# Side-chain replacements in a minibinder against a LuxR-family regulator

The target was a two-component transcriptional regulator of the LuxR family from Rhodobacterales.

Target sequence: MDRFSLLLCVEHRIYREGLQKALADRPEIRAVLACDGPAHMDRHALDGVDSVLVDVRANPSGDAAASVRTAFAAACGKPVVALGLDRDENALLASVEAGAAACVTVDQSIDDLDIIVQSVLKGDLVCPPRISRLLQEHLLQISYREREVHRLTKLSSREYQILSLLKDSLSNKLIARQLGLEVPTIKNHVHNIIVKLNVQSRTEAAAMLRGAGEALQ

Starting binder sequence: SMEDRRKYVKKVINYPKAVLVLVYLDEDGDAVVRYFKKGEEPVRITIPRGEFENEADVLRVIIDEAARRYGEDVMLVIVVAESEEEAEELLR

Structure prediction before any mutation:
């Protein structure tokens, strides 16, 4: 049985507690952790979390993309799903461009959310045709990013941290110094990253993270 | 696992607000697109290899046909299979 765990980032306490309870009752869900916003995400809390759900309604300026961008930057490769979006096409597009793997609008139910999260975790594309046309020239690259993100979720937070430094072309020696670890420890992590991502080299591993983020910006 | 994927696929097919789209290349390299919506007959279309250059071309056809058949706001779930055989396993 493929049960999954969620980190729910919702600033409004009643919504956070209510949604956490409603999601925790679903059989597909192993655990629902919560925080009171994307700025308060703890990197270590993401170990064991499969997806981050971020509520964008708390931004009264209407800049839903800012909440998504903050969550995406903190998510360590876990897919980010934006909640509470108006059906405004520009807000949906901006959220996807900010890094959302999927969007849940205010008119969608918990049952809709369940399908959307499962689709994201399988690396599948889930969207209405209306939104897909707005993204048409980049849609395949979004789908590639979704599949790449799925592979990246298998990495631990430490492994993702190391992969980010590999993307920046740091040597194992420099990575070890930056993280306060021994070089052989870094080599073992790099090996595990290569195996988990099913690539052939550290260069291919770094390219996977670079391609997933850059190709869709 | 394949069993988990089958359960997920069946859940999508039986969800009234969703359309499952199963897409793969056949042995000739043609793109096969199959649509499943609860309460409607499945639809199968084939896009000949000579009519597309890349995945974006196939996706355009998928989206346009879905919009025409099922509307602009349906939850379209696009699942890429590796082959006809995998597609049949997912549907079993």
């Amino acid at each position: 049985m493929d049960r999954f765990s969620l980190l729910l980032c919702v600033e409004h306490r009643i919504y956070r507690e209510g949604l956490q309870k409603a999601l925790a009752d679903r059989p597909e869900i192993r655990a629902v952790l919560a925080c009171d916003g994307p700025a308060h995400m703890d990197r270590h809390a993401l170990d064991g979390v499969d997806s981050v759900l971020v509520d964008v309604r708390a931004n009264p300026s209407g800049d839903a993309a800012a909440s998504v961008r903050t969550a995406f930057a903190a998510a360590c490769g876990k897919p980010v799903v934006a909640l509470g979006l108006d059906r405004d096409e520009n807000a949906l597009l901006a959220s996807v461009e900010a890094g959302a793997a999927a969007c849940v609008t205010v008119d969608q139910s918990i049952d809709d959310l369940d399908i959307i999260v499962q689709s994201v975790l399988k690396g599948d594309l889930v969207c209405p045709p209306r939104i897909s046309r707005l993204l048409q020239e980049h849609l395949l690259q979004i789908s590639y990013r979704e599949r790449e993100v799925h592979r990246l979720t298998k990495l631990s937070s430490r492994e993702y941290q190391i992969l980010s430094l590999l993307k920046d072309s740091l040597s194992n020696k420099l990575i070890a110094r930056q993280l306060g670890l021994e070089v052989p420890t870094i080599k073992n992590h790099v090996h595990n990253i290569i195996v988990k991502l099913n690539v052939q080299s550290r260069t291919e591993a770094a390219a996977m993270l670079r391609g997933a983020g850059e190709a869709l910006q | 696992s394949m069993e988990d994927r089958r359960k997920y696929v069946k859940k999508v097919i039986n969800y009234p607000k969703a359309v499952l789209v199963l897409v793969y290349l056949d042995e000739d390299g043609d793109a096969v697109v199959r649509y499943f919506k609860k309460g409607e007959e499945p639809v199968r279309i084939t896009i000949p290899r000579g009519e597309f250059e890349n995945e974006a071309d196939v996706l355009r056809v998928i989206i346009d046909e879905a919009a025409r058949r099922y509307g602009e706001d349906v939850m379209l779930v696009i699942v890429v299979a590796e082959s006809e055989e995998e597609a049949e396993e997912l549907l079993r």

All structures and binding effects described here were predicted by computation, and none were measured.

## V12A/Y15E

The double replacement V12A/Y15E was computed to be strongly unfavorable, and the starting binder remained the parent sequence, the best design so far. Binder V12, in helix 1, had no consistent target contact, whereas the loop residue Y15 lay against target D111 and I115 and hydrogen-bonded to D112. The mutant could not be placed reliably on the target. Exchanging an aromatic ring for a negative charge beside these aspartates was a plausible cause, although neither replacement was tested alone.

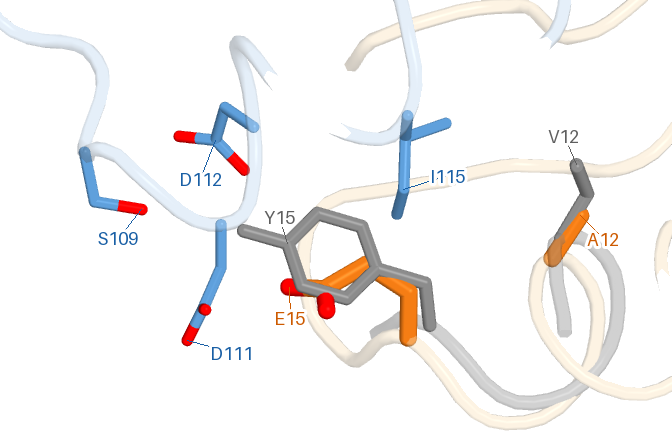
V12A/Y15E near target D111, D112 and I115, with old side chains in gray, new ones in orange and target residues in blue. Only one of the repeated predictions is pictured each time, with dashes for its possible hydrogen bonds; a bond that most other predictions lack is treated as absent in the text.

## R5Y

In helix 1, R5Y was computed to be favorable. The binder's arginine had made no lasting contact, but tyrosine rested against target K122 and D124 and hydrogen-bonded to D124. Its ring probably suited the hydrocarbon stretch of the lysine, while its hydroxyl could reach the carboxylate. This mutant became the parent sequence.

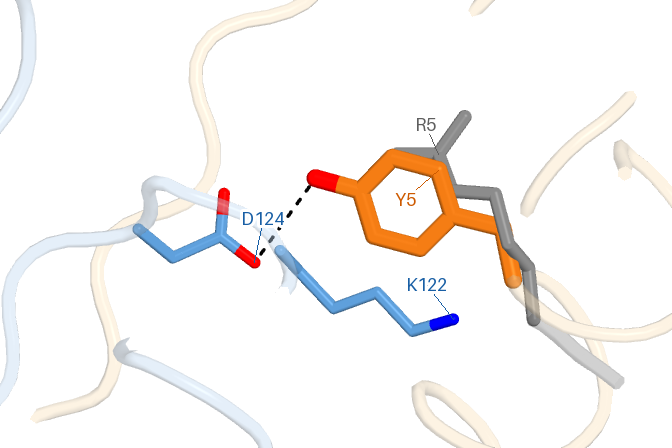
R5Y beside target K122 and D124.

## L59Q

The helix 2 replacement L59Q was computed to be about neutral and was not kept. Leucine had lain against target L125 and L140, while glutamine only grazed L125, Q136 and Y144. A new contact between binder E55 and target Y144 may have offset the lost hydrophobic packing.

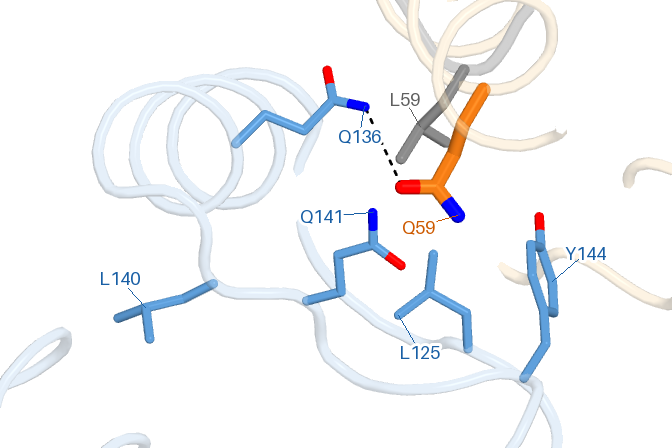
L59Q among target L125, Q136, L140 and Y144.

## Y8R

Y8R, in helix 1, was computed to be highly unfavorable and was discarded. Tyrosine had packed against target Q118, S119 and K122, with hydrogen bonds to S119 and D124. Arginine still met Q118 and K122 but lost those bonds, suggesting that a flexible cation could not substitute for a hydroxyl held on a rigid ring.

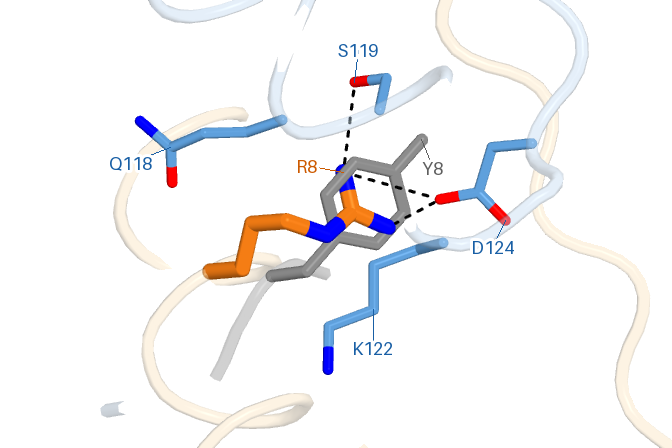
Y8R with target Q118, S119, K122 and D124.

## R60Q

The effect of R60Q was computed to be negligible, so the parent sequence stood. In helix 2 of the binder, arginine had only brushed target Q136, and glutamine approached R133 and Q136 just as loosely. Neither side chain appeared to contribute much here.

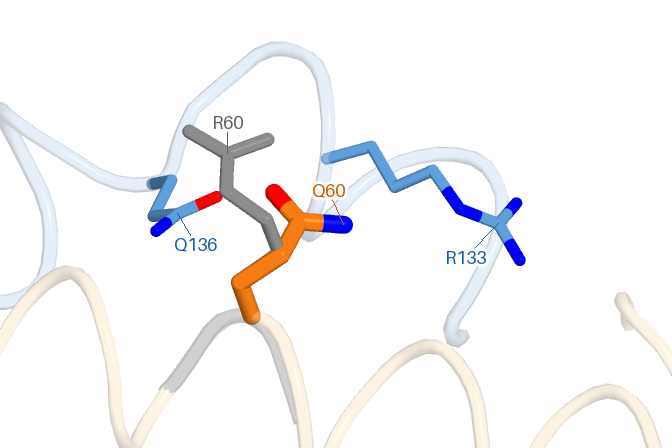
R60Q near target R133 and Q136, with the previous binder superimposed on the new pose.

## D73E

Lengthening a binder loop residue through D73E was computed to be unfavorable, and aspartate was retained. Both acids formed salt bridges with target R87 and R130, so the contacts did not explain the difference.

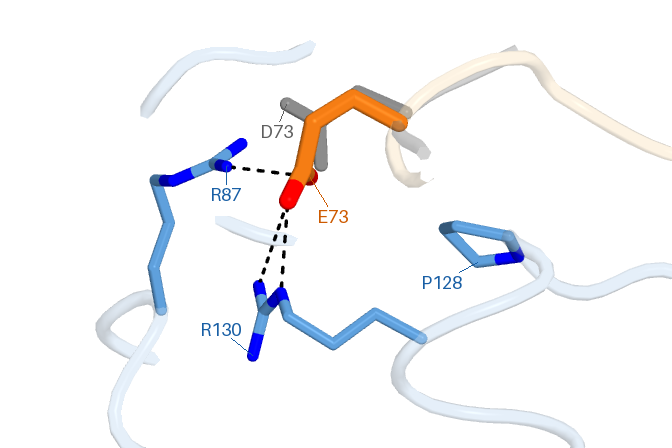
D73E with target R87 and R130.

## Y8P/D64K

Together, Y8P/D64K were computed to be very unfavorable and were not carried forward. Binder Y8 had hydrogen-bonded to target S119 and D124, and D64, in helix 2, had formed a salt bridge with target R133. No dependable complex emerged for the mutant. Proline removed the phenolic ring and could have distorted helix 1, while lysine might have repelled R133, but their effects could not be separated.

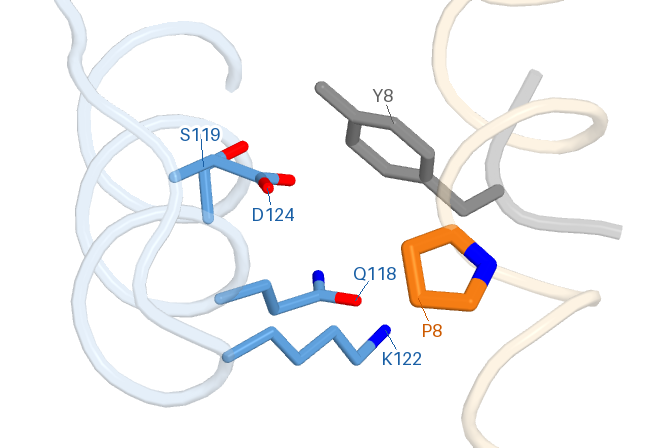
Y8P near target Q118, S119, K122 and D124.

## A67I/V80M

A67I/V80M was computed to be favorable, and both replacements entered the parent sequence. In helix 2, isoleucine kept the contact that alanine had made with target P129. In strand 4, methionine reached target L140 and R147, where valine had lacked a regular partner. The larger side chains may have buried more nonpolar surface, though neither could be credited individually. The gain came despite loss of the salt bridge from binder D64 to target R133; meanwhile, binder E72 traded its backbone hydrogen bond with target R130 for a salt bridge.

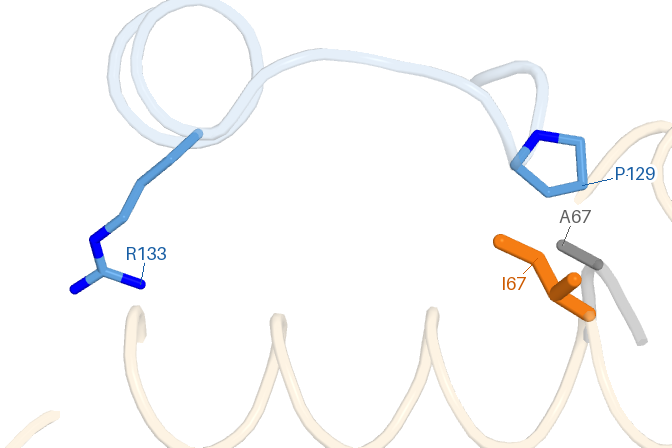
A67I beside target P129 and R133.

## D57E

For D57E, in helix 2, the outcome was computed to be essentially unchanged, and the replacement was left out. Aspartate had formed a salt bridge with target R133, whereas glutamate found no stable partner. Either that bridge mattered little or a new contact between binder L59 and target L125 compensated.

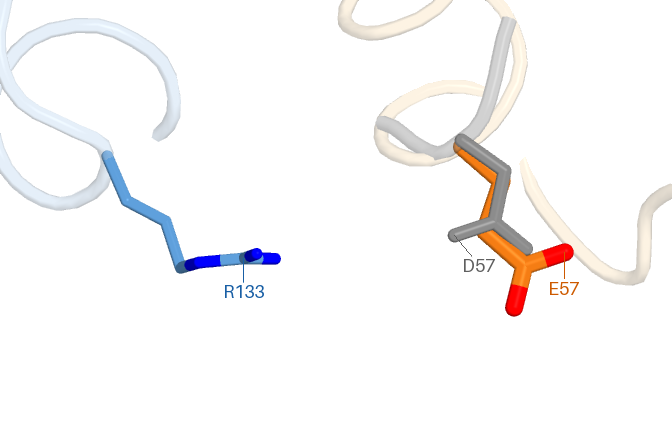
D57E near target R133.

## V77M

The strand 4 replacement V77M was computed to be severely unfavorable, leaving the parent sequence as it was. Valine had sat in light contact with target I115, S119, L125 and V126, and the mutant's position on the target was uncertain. The site may have had room only for a compact side chain, and β-branched valine also generally suits a strand better than methionine.

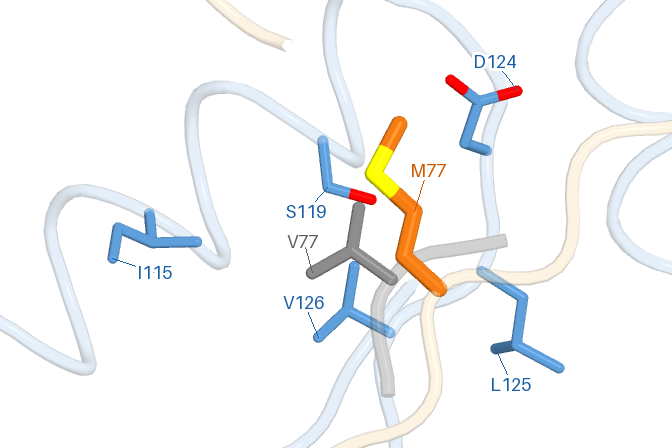
V77M among target I115, S119, L125 and V126.

## I78M

I78M, also in strand 4, was computed to be unfavorable and was set aside. Both residues lay against target L125 and hydrogen-bonded to it backbone to backbone. Contacts elsewhere shifted in both directions, offering no clear explanation. Isoleucine may simply have held the paired strand in shape better.

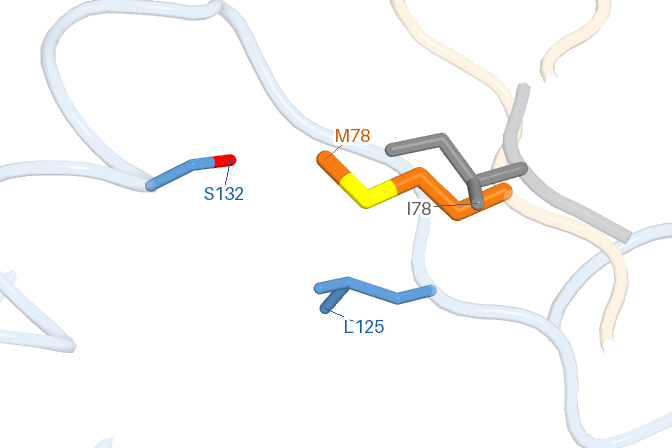
I78M with target L125 and S132.

## A81V

In the loop following strand 4, A81V was computed to be favorable, giving a new parent sequence. Neither alanine nor valine touched the target consistently, so any benefit was presumably indirect. Along helix 2, binder E55 gained contact with target Y144, R60 moved from beside the like-charged target R133 into a salt bridge with E137, and I63 exchanged target P129 for E137. Valine may have altered how this helix was seated.

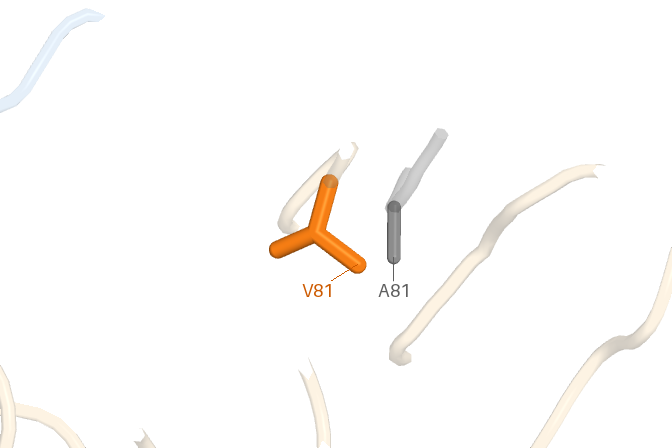
A81V, with no target residue near enough to be drawn.

## I63F

Introducing a ring into helix 2 through I63F was computed to be unfavorable, and isoleucine stayed. It had nestled against target Q136, E137 and L140, whereas phenylalanine met C127, P129, I131 and Q136. In helix 1, binder Y8 lost its hydrogen bond to target D124, and K11 and V12 lost their packing against target I115. The bulkier residue may therefore have shifted the binder as a whole.

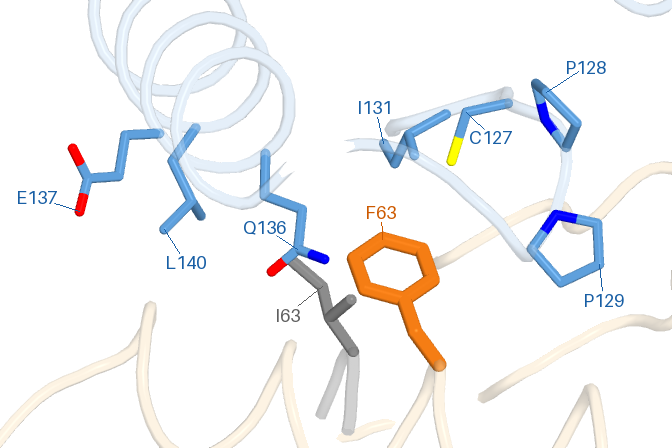
I63F among target C127, P129, I131, Q136, E137 and L140.

## Y5R

The reversion Y5R was computed to be unfavorable, so tyrosine was kept. Its packing against target K122 and D124 and its hydrogen bond to D124 gave way to a glancing approach to D124. This agreed with R5Y and suggested that the ring and hydroxyl served better here than an opposite charge.

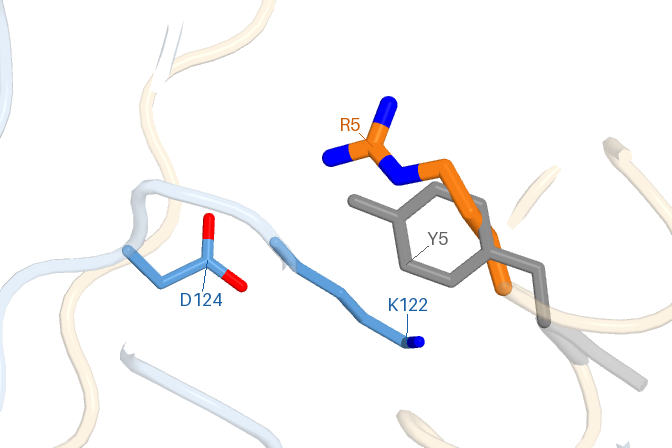
Y5R beside target K122 and D124.

## K7L

K7L, in helix 1, was computed to be unfavorable and was not adopted. Leucine settled against target M1, which lysine had only skimmed. However, binder R60 lost its salt bridge with target E137 and drew near R133 again, and binder I63 left target E137 and L140. These distant losses may have outweighed the local gain, though their cause was unclear.

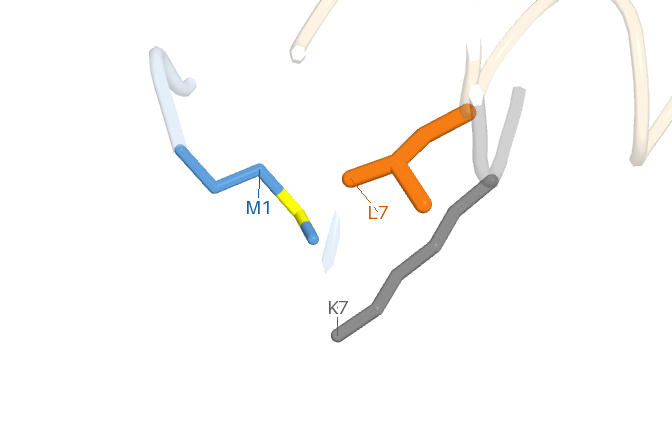
K7L next to target M1.

## The final design and the target's preferences

The best design carried R5Y/A67I/V80M/A81V. Relative to the starting binder it was computed to be far more favorable, and its interface was predicted with confidence.

Final binder sequence: SMEDYRKYVKKVINYPKAVLVLVYLDEDGDAVVRYFKKGEEPVRITIPRGEFENEADVLRVIIDEAIRRYGEDVMLVIVMVESEEEAEELLR

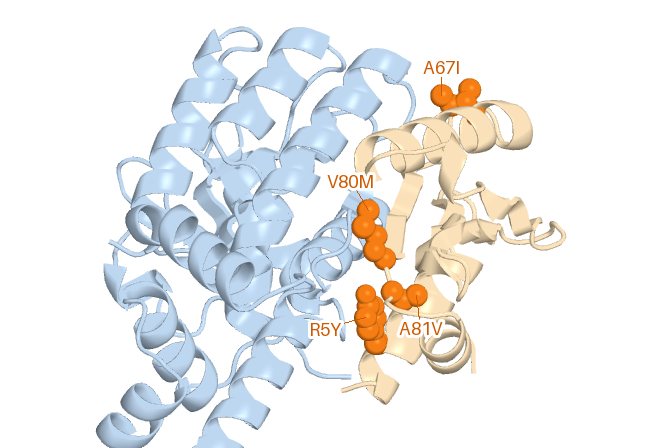
The final complex, with the target in pale blue, the binder in pale orange and side chains that differ from the start as orange spheres.

The predictions favored tyrosines at binder positions 5 and 8, lying against target K122 and hydrogen-bonding to D124, with Y8 also bonding to S119. Binder Y15 similarly combined packing on target I115 with hydrogen bonding to D112, although it was never varied alone. Binder K11 and K17, both untested, supplied positive charges to target E28 and D114 and to D112, respectively.

Strand 4 paired with the target backbone, binder L76 with C127 and I78 with L125, while binder M75 covered target I115, I116 and V126. Here the predictions favored β-branched V77 and I78 over methionine. Nearby, they preferred aspartate to glutamate at binder position 73, opposite target R130, and valine to alanine at position 81. I67 and M80 were supported only as a pair, and neither kept a steady target contact in the final model.

On helix 2, isoleucine suited position 63 against target Q136, E137 and L140, while positions 57, 59 and 60 tolerated the polar replacements tried, the last before its salt bridge with E137 appeared. The predictions argued against arginine at binder positions 5 and 8, leucine at 7, phenylalanine at 63, the combinations V12A/Y15E and Y8P/D64K, and methionine at 78 or especially 77.